Researcher: The target is a response regulatory domain-containing protein from Bacteroidota, possibly just one domain of it. The site spans helices, strands and loops, and the binder is a nanobody.

The target sequence is MVLIDDDSLTNIINKRIIQMVNTTIEVVVFTDIEAAEIFLKTADQSGDYLILLDVNFPFSSGWEFLENYQQFHIQSKVIVLSSSIDTYDRDKARKYSMVVDYITKPLSLEMVKEMLYA

The starting nanobody is QVQLQESGGGLVQPGGSLRLSCAASGLTLRPVVSSWYRQAPGKERELVATTKGFEGSIQYADSVKGRFTISRDNAKNTVSLQMNSLKPEDTAVYYCNLGVLRNFRYYEYWGQGTQVTVSS

Structure prediction before any mutation:
């Protein structure tokens, strides 16, 4: 799994929750959109990741990641995380073909188990 | 092992209705994405209707809004497309597409397609 969120504490908490459900899963964490894009450009050869993306970045939009998706040949699917129940962000996320779900933070153990079972 | 089979296609007059169904065999997991695509001869495949996420948010192509309804029966692992007020431009092969999350990965399955022909 790939976690993309500018909040380092949120990434630590979310990584722990994911690893409680599956202790063997590789979890890669990014606080920067550009760093995540560089990693995925070379590492995502066949869509082998599930990407958790926070769209609320103070200096750049997580939406920029979704816009650049095809340019960097990223094939993995995205679940959008947001702290807002705002229907605008949810409606915007639905329009991206690589986005398969939208989840309101905080990430819970139950939500992570659902990602295992869908 | 997982097989998707579409049914309900056929020949119908303009203004008529058809109900497509997609049955999944060998799939024990609930899909996170269920979609219908269509492809007319000489054209690229296009998204017609999709339901995403656990809450089942729905999106339709503009050309079918108000005429088509996607629905899903999770107990039977089936997805359906009710097509009303059919037009000749709806003529295409219709494909079922299911996306499943398993062990934090996304797996995608396609049906073989069912022909829908709208002609007077």
């Amino acid at each position: 799994m790939v976690l993309i969120d500018d909040d380092s504490l949120t990434n630590i908490i979310n990584k722990r929750i994911i690893q409680m459900v599956n202790t063997t899963i590789e979890v890669v964490v990014f606080t920067d959109i550009e760093a995540a894009e560089i990693f995925l450009k070379t590492a995502d050869q066949s869509g082998d990741y599930l990407i958790l993306l926070d769209v609320n970045f103070p200096f750049s939009s997580g939406w920029e990641f979704l816009e650049n998706y095809q340019q960097f040949h990223i094939q993995s699917k995205v679940i959008v995380l947001s702290s807002s129940i705002d229907t605008y962000d949810r409606d915007k996320a639905r329009k991206y073909s690589m986005v398969v779900d939208y989840i309101t933070k905080p990430l819970s153990l139950e939500m992570v188990k659902e990602m295992l079972y869908a | 092992q997982v097989q998707l089979q579409e049914s309900g296609g056929g020949l119908v007059q303009p203004g008529g209705s058809l109900r497509l169904s997609c049955a999944a065999s060998g799939l024990t997991l609930r899909p996170v994405v269920s979609s219908w695509y269509r492809q007319a001869p000489g054209k690229e495949r296009e998204l017609v209707a999709t339901t995403k996420g656990f809450e089942g948010s729905i999106q339709y192509a503009d050309s079918v809004k108000g005429r088509f309804t996607i629905s899903r029966d999770n107990a039977k692992n089936t997805v359906s497309l009710q097509m009303n007020s059919l037009k000749p431009e709806d003529t295409a092969v219709y494909y079922c597409n299911l996306g499943v999350l398993r062990n934090f990965r996304y797996y995608e399955y396609w049906g073989q397609g069912t022909q829908v022909t709208v002609s007077s």

Modeller: All structures and effects on binding here are computed, not measured. Numbering is sequential along each chain, not by an antibody scheme. Each candidate is built on the incumbent, the best design so far, and compared with it.

Researcher: Take leucine in place of the binder's Phe54 and arginine in place of Phe104. The former rests on target Glu114, the latter among Met1, Ile18, Ile25, Val112, Met115 and Leu116.

Modeller: The modelled interface deteriorates sharply, leaving no reliable pose. A charge probably suits that hydrophobic pocket poorly, though neither mutation is isolated.

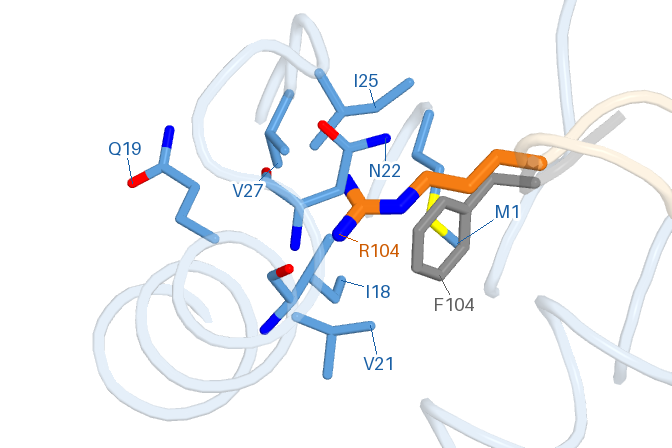
Arginine (orange) in place of Phe104 (gray), overlaid on the earlier pose near target Met1, Ile18 and Ile25 (blue). Throughout, dashed lines are the polar contacts of just the one model drawn; the text goes by what most predictions agree on, which may be fewer bonds.

Researcher: What about isoleucine in place of Val32, which grazes target Val100 and Asp101, with tryptophan in place of Ser57, which hydrogen-bonds to Arg94?

Modeller: The modelled interface improves, making this the incumbent. Ile32 settles against both neighbours, and Trp57 covers target Arg90, Arg94, Asp101 and Tyr102. Extra buried surface from either could explain it.

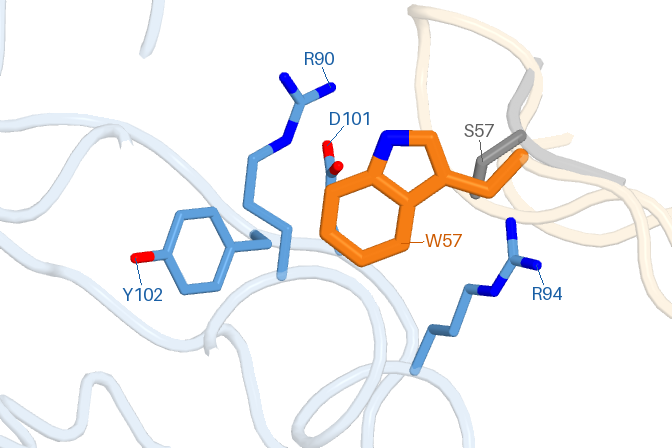
Tryptophan in place of Ser57, with target Arg90, Arg94, Asp101 and Tyr102.

Researcher: In CDR3, try histidine in place of Arg105, now skimming target Asp48, and aspartate in place of Tyr106, which lies on Lys77 and Val100.

Modeller: The modelled interface deteriorates badly, and the binder's placement becomes uncertain. Losing the aromatic cover over Val100 may contribute.

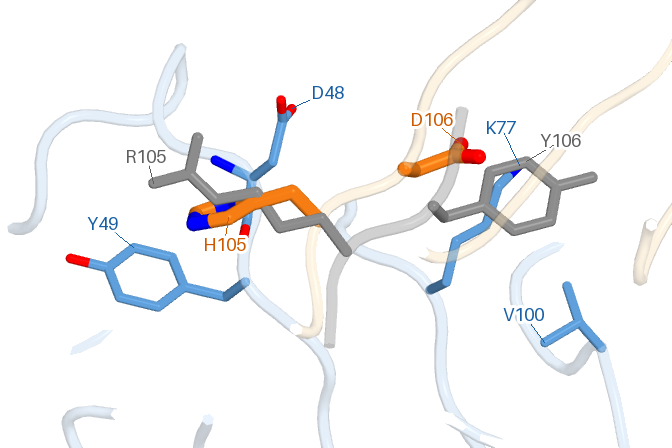
Histidine and aspartate in place of Arg105 and Tyr106, with target Asp48, Lys77 and Val100.

Researcher: And asparagine in place of Lys52, which hydrogen-bonds to the target backbone at Tyr96 and Val99?

Modeller: That alone makes the modelled interface deteriorate severely, with no dependable pose. Asparagine is probably too short to reach those carbonyls, and it lacks the charge.

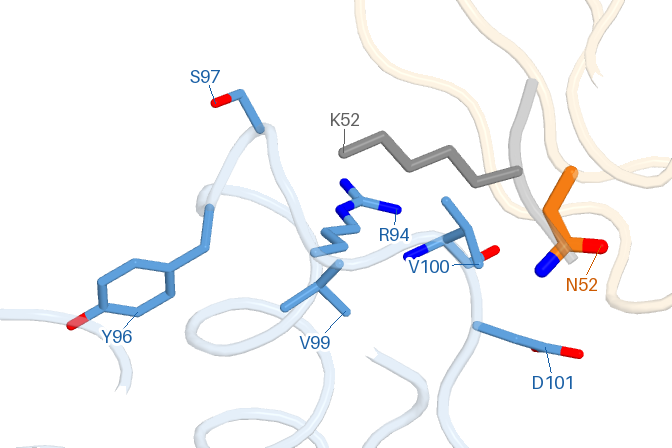
Asparagine in place of Lys52, overlaid on the earlier pose near target Tyr96 and Val99.

Researcher: Consider histidine in place of Phe54, the ring against target Glu114.

Modeller: The modelled interface improves greatly, and this becomes the incumbent. His54 hydrogen-bonds to target Asp101 through backbone and side chain, and touches Met115. The binder's Asn103 also gains bonds to Asn22 and Tyr117. A ring able to donate a hydrogen bond seems well matched to Asp101.

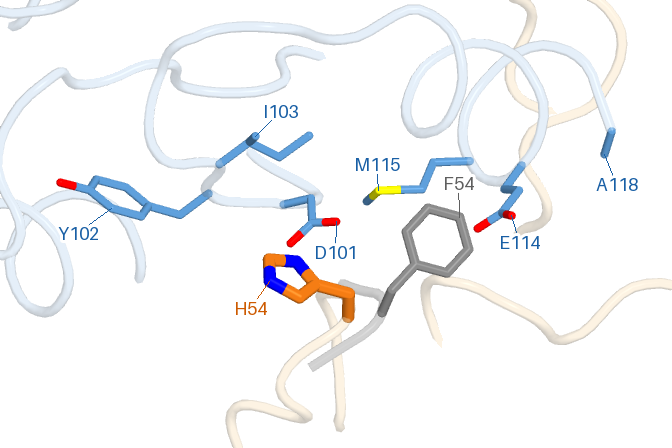
Histidine in place of Phe54, with target Asp101, Glu114 and Met115.

Researcher: What of glycine in place of Glu55, now salt-bridged to target Arg90?

Modeller: Here the modelled interface deteriorates. Gly55 makes no lasting contact, so the lost charge pair is a likely cause, perhaps along with a looser loop.

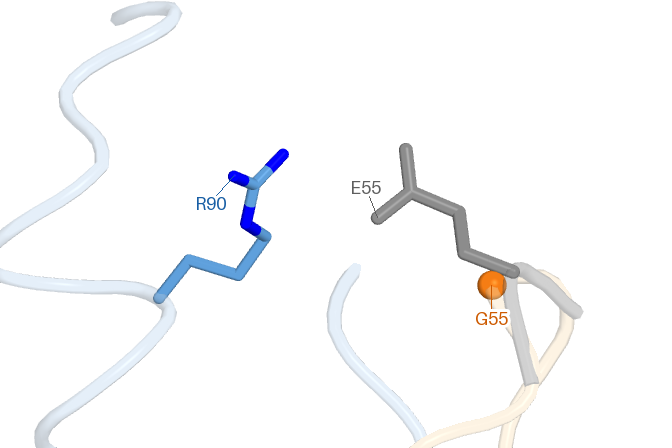
Glycine in place of Glu55, with target Arg90.

Researcher: Suppose arginine in place of Gly53, whose backbone bonds to target Val100, and isoleucine in place of Tyr106, on Lys77 and Val100.

Modeller: The modelled interface deteriorates markedly. Ile106 keeps both partners, but Arg53 loses the backbone bond and only brushes Asp101, while the binder's Glu55 loses its salt bridge. I suspect the bulk at 53 displaces CDR2.

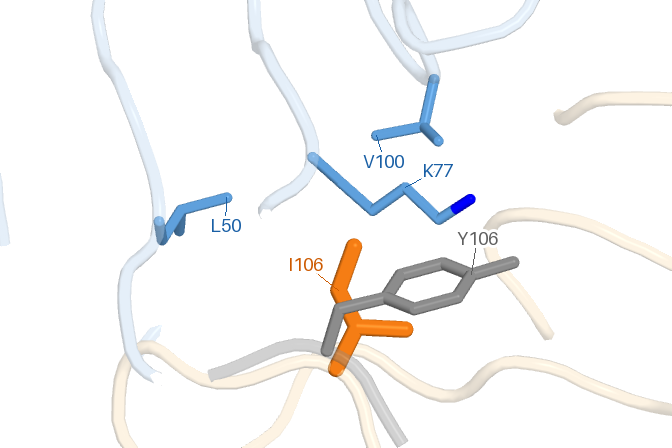
Isoleucine in place of Tyr106, with target Leu50, Lys77 and Val100.

Researcher: How about tyrosine in place of His54, which bonds to target Asp101 and touches Met115?

Modeller: With tyrosine, the modelled interface deteriorates. Met115 contact survives, but the Asp101 bonds vanish. The longer side chain presumably puts its donor out of position.

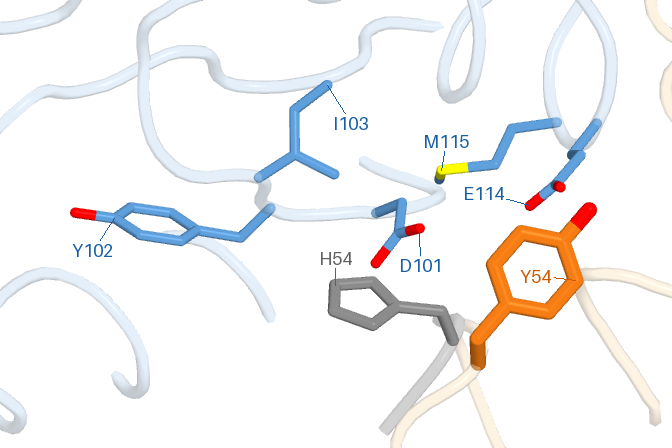
Tyrosine in place of His54, with target Asp101 and Met115.

Researcher: Take phenylalanine in place of His54 and glutamine in place of Glu55, the partners of target Asp101 and Arg90.

Modeller: The modelled interface deteriorates steeply. Phe54 returns to target Glu114, and neutral Gln55 finds no stable partner. Both polar anchors are gone, which probably explains it.

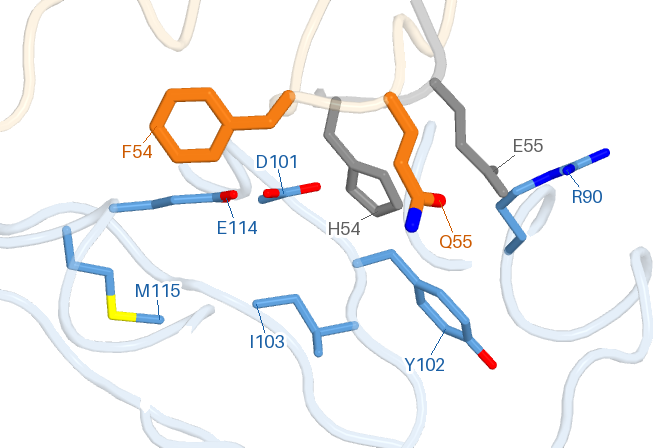
Phenylalanine and glutamine in place of His54 and Glu55, with target Arg90, Asp101 and Glu114.

Researcher: Now aspartate in place of Glu55, paired with target Arg90, and tyrosine in place of Trp57, lying across Arg94, Val99, Asp101 and Tyr102.

Modeller: The modelled interface improves, and the incumbent takes both. Asp55 forms a salt bridge with target Arg94, while Tyr57 and the binder's Lys52 press against that same arginine. This may outweigh Asp55 sitting near the like-charged Asp101, but neither mutation can be credited alone.

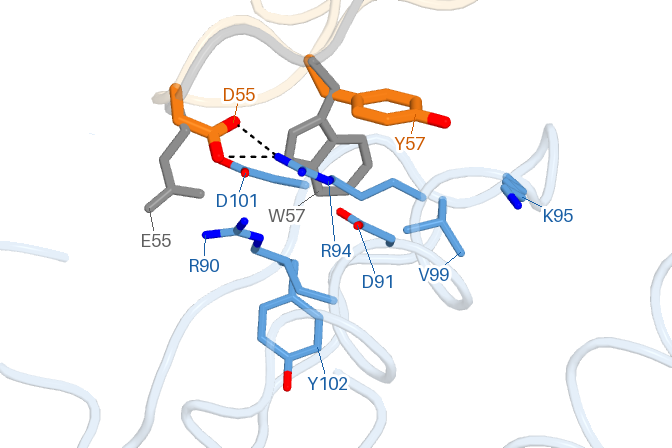
Aspartate and tyrosine in place of Glu55 and Trp57, with target Arg90, Arg94 and Asp101.

Researcher: Try serine in place of Ile32, against target Asp101, and histidine in place of Phe104, which fills the pocket and bonds to Leu116's backbone.

Modeller: The modelled interface deteriorates drastically, and no convincing pose emerges. Both mutations trade hydrophobic bulk for polarity, which the pocket plausibly tolerates poorly.

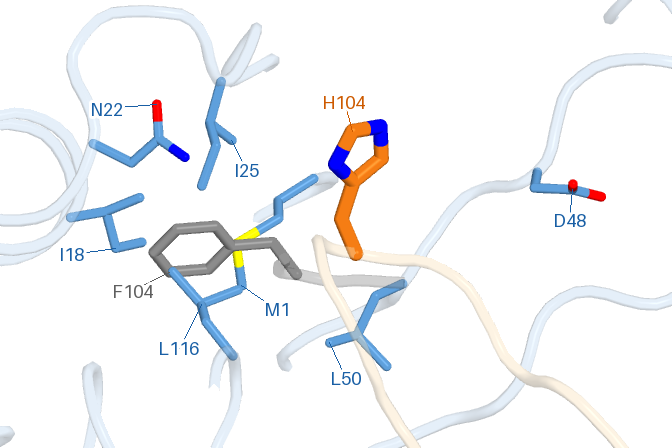
Histidine in place of Phe104, with target Met1, Ile18, Ile25 and Leu116.

Researcher: What about phenylalanine in place of His54, bonded to target Asp101, with serine in place of Tyr57, resting on Arg94?

Modeller: The modelled interface deteriorates heavily. Ser57 hydrogen-bonds to Arg94, but Phe54 leaves Asp101 for Glu114, and the binder's Asn103 lets go of Tyr117. Losing histidine probably accounts for much of this.

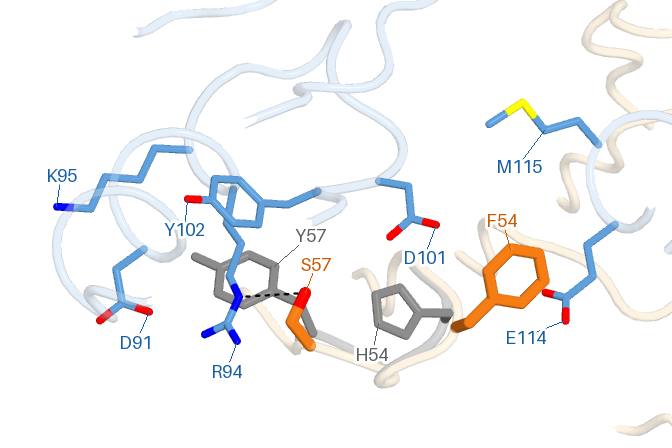
Phenylalanine and serine in place of His54 and Tyr57, with target Arg94, Asp101 and Glu114.

Researcher: And lysine in place of Gly53, backbone-paired with target Val100, plus glutamate in place of Tyr57, on Arg94?

Modeller: For this candidate the modelled interface deteriorates greatly. Glu57 touches Arg94 without a salt bridge. Lys53 gives up Val100, and the binder's Lys52 loses its bonds to Arg94 and Tyr96, again suggesting little room at 53.

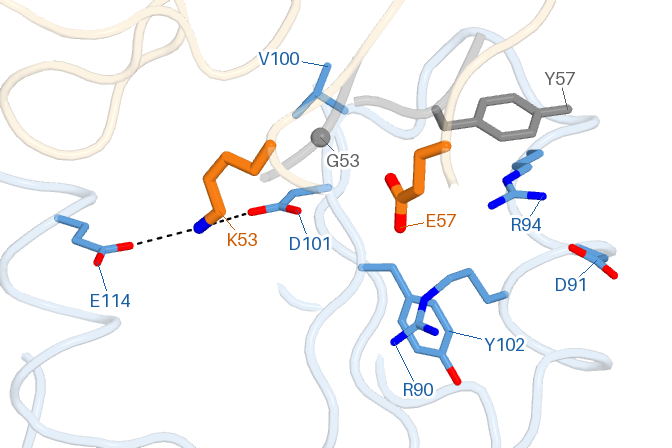
Lysine and glutamate in place of Gly53 and Tyr57, with target Arg94, Val100 and Glu114.

Researcher: Consider serine in place of both Leu29, which contacts target Ala118, and Tyr57, which contacts Arg94.

Modeller: The modelled interface deteriorates. Ser29 hardly reaches Ala118, though Ser57 still meets Arg94. The smaller side chains likely bury less surface.

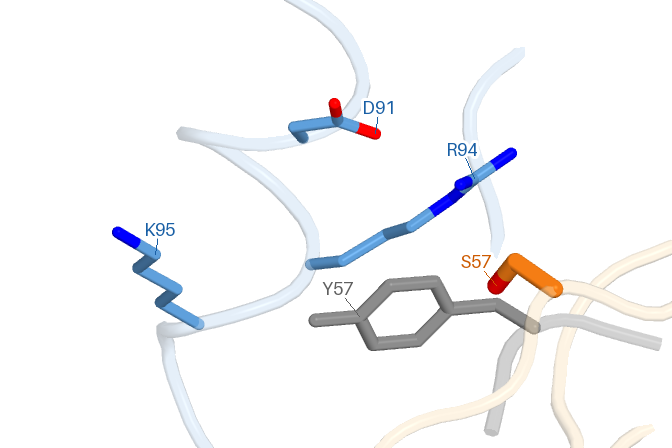
Serine in place of Tyr57, with target Asp91, Arg94 and Lys95.

Researcher: Suppose arginine in place of Lys52, bonded to the target backbone at Arg94, Tyr96 and Val99, and phenylalanine in place of His54, bonded to Asp101.

Modeller: The modelled interface deteriorates substantially. Arg52 preserves those backbone bonds, while Phe54 abandons Asp101. That points toward position 54, without clearing arginine.

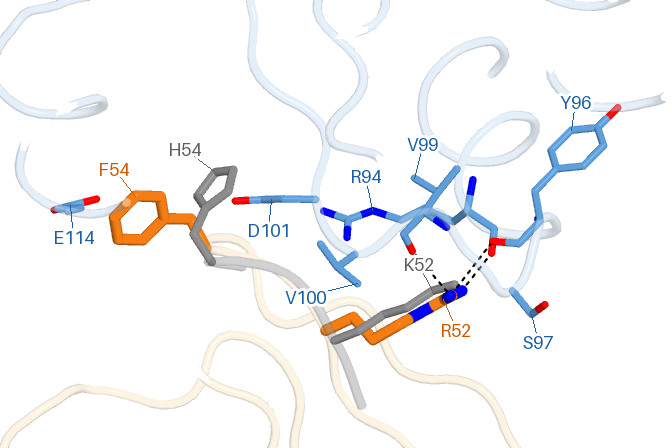
Arginine and phenylalanine in place of Lys52 and His54, with target Arg94, Tyr96, Val99 and Asp101.

Researcher: What of proline in place of that same Lys52, with leucine in place of Tyr106, on target Lys77 and Val100?

Modeller: The modelled interface deteriorates so far that no pose is trustworthy. Proline cannot donate hydrogen bonds and may distort CDR2; leucine's share is unknown.

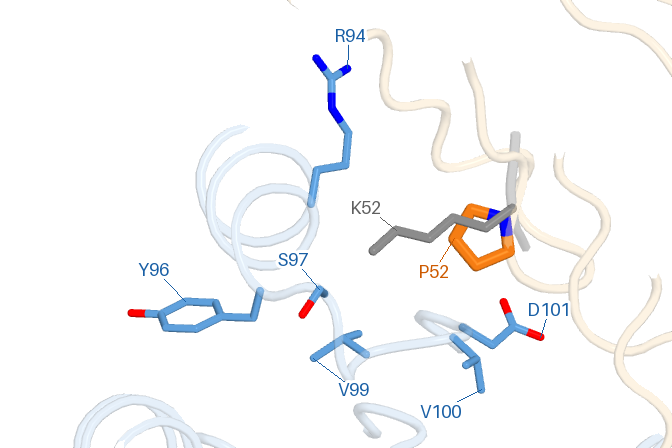
Proline in place of Lys52, with target Arg94, Tyr96 and Val99.

Researcher: Take phenylalanine in place of His54 and glycine in place of Asp55, which hold target Asp101 and Arg94 respectively.

Modeller: The modelled interface deteriorates strongly. Phe54 retains the backbone bond to Asp101 but cannot make the side-chain one, and Gly55 has no consistent contact. The backbone bond alone appears insufficient.

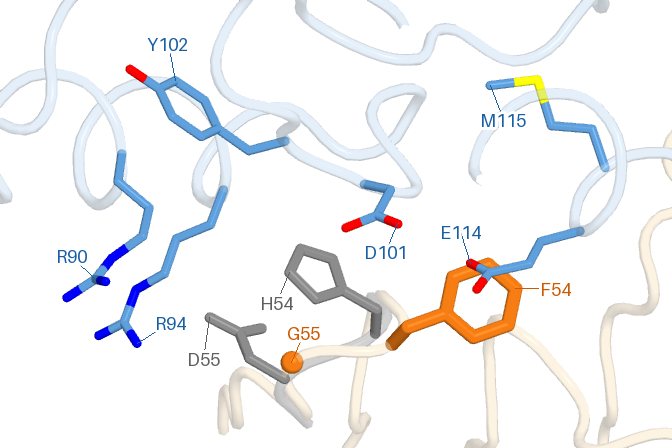
Phenylalanine and glycine in place of His54 and Asp55, with target Arg94 and Asp101.

Researcher: And phenylalanine in place of Lys52 alone, the residue bonded to the target backbone from Arg94 to Val99?

Modeller: By a wide margin, the modelled interface deteriorates. Phe52 lies against target Arg94 and Val100 but bonds to no carbonyl, so packing apparently cannot replace the charged donor.

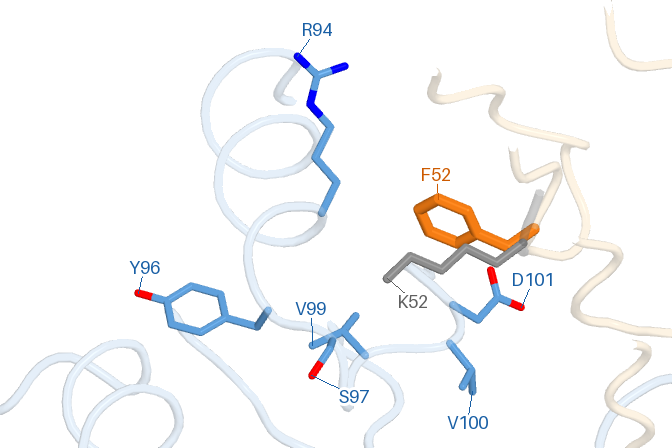
Phenylalanine in place of Lys52, with target Arg94, Tyr96, Val99 and Val100.

Researcher: Which design comes out best?

Modeller: The incumbent carrying Ile32, His54, Asp55 and Tyr57. Its modelled interface is confidently placed and improves greatly on the starting one.

Its sequence is QVQLQESGGGLVQPGGSLRLSCAASGLTLRPIVSSWYRQAPGKERELVATTKGHDGYIQYADSVKGRFTISRDNAKNTVSLQMNSLKPEDTAVYYCNLGVLRNFRYYEYWGQGTQVTVSS

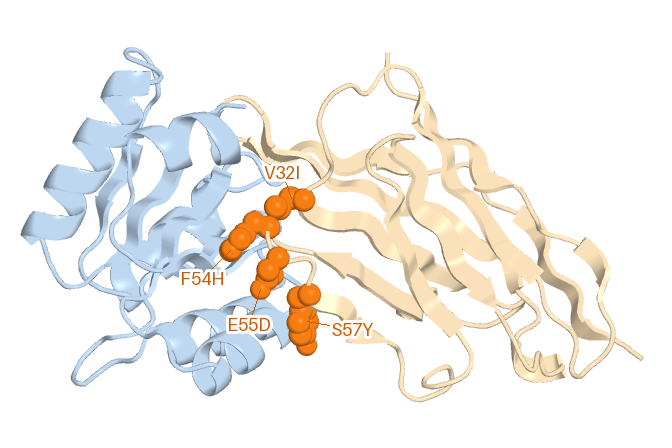
The final complex, target pale blue and binder pale orange, with side chains differing from the start as orange spheres.

Researcher: So what does this target want from a binder?

Modeller: In CDR2, the predictions favor a long, positive donor, Lys52, for the target's backbone carbonyls, and His54 for Asp101. Single mutations support both. They also favor an acid at 55 facing target Arg90 or Arg94.

Evidence from paired mutations is less certain. It favors Gly53 beside target Val100, an aromatic at 57 over Arg94, and hydrophobic residues at 29 and 32. In CDR3, it favors Phe104 in the hydrophobic pocket and Tyr106 over Lys77 and Val100.

The changes to avoid, on these predictions, are short or nonpolar residues at 52, bulk at 53, phenylalanine or tyrosine at 54, a neutral 55, and polar or charged groups at 104.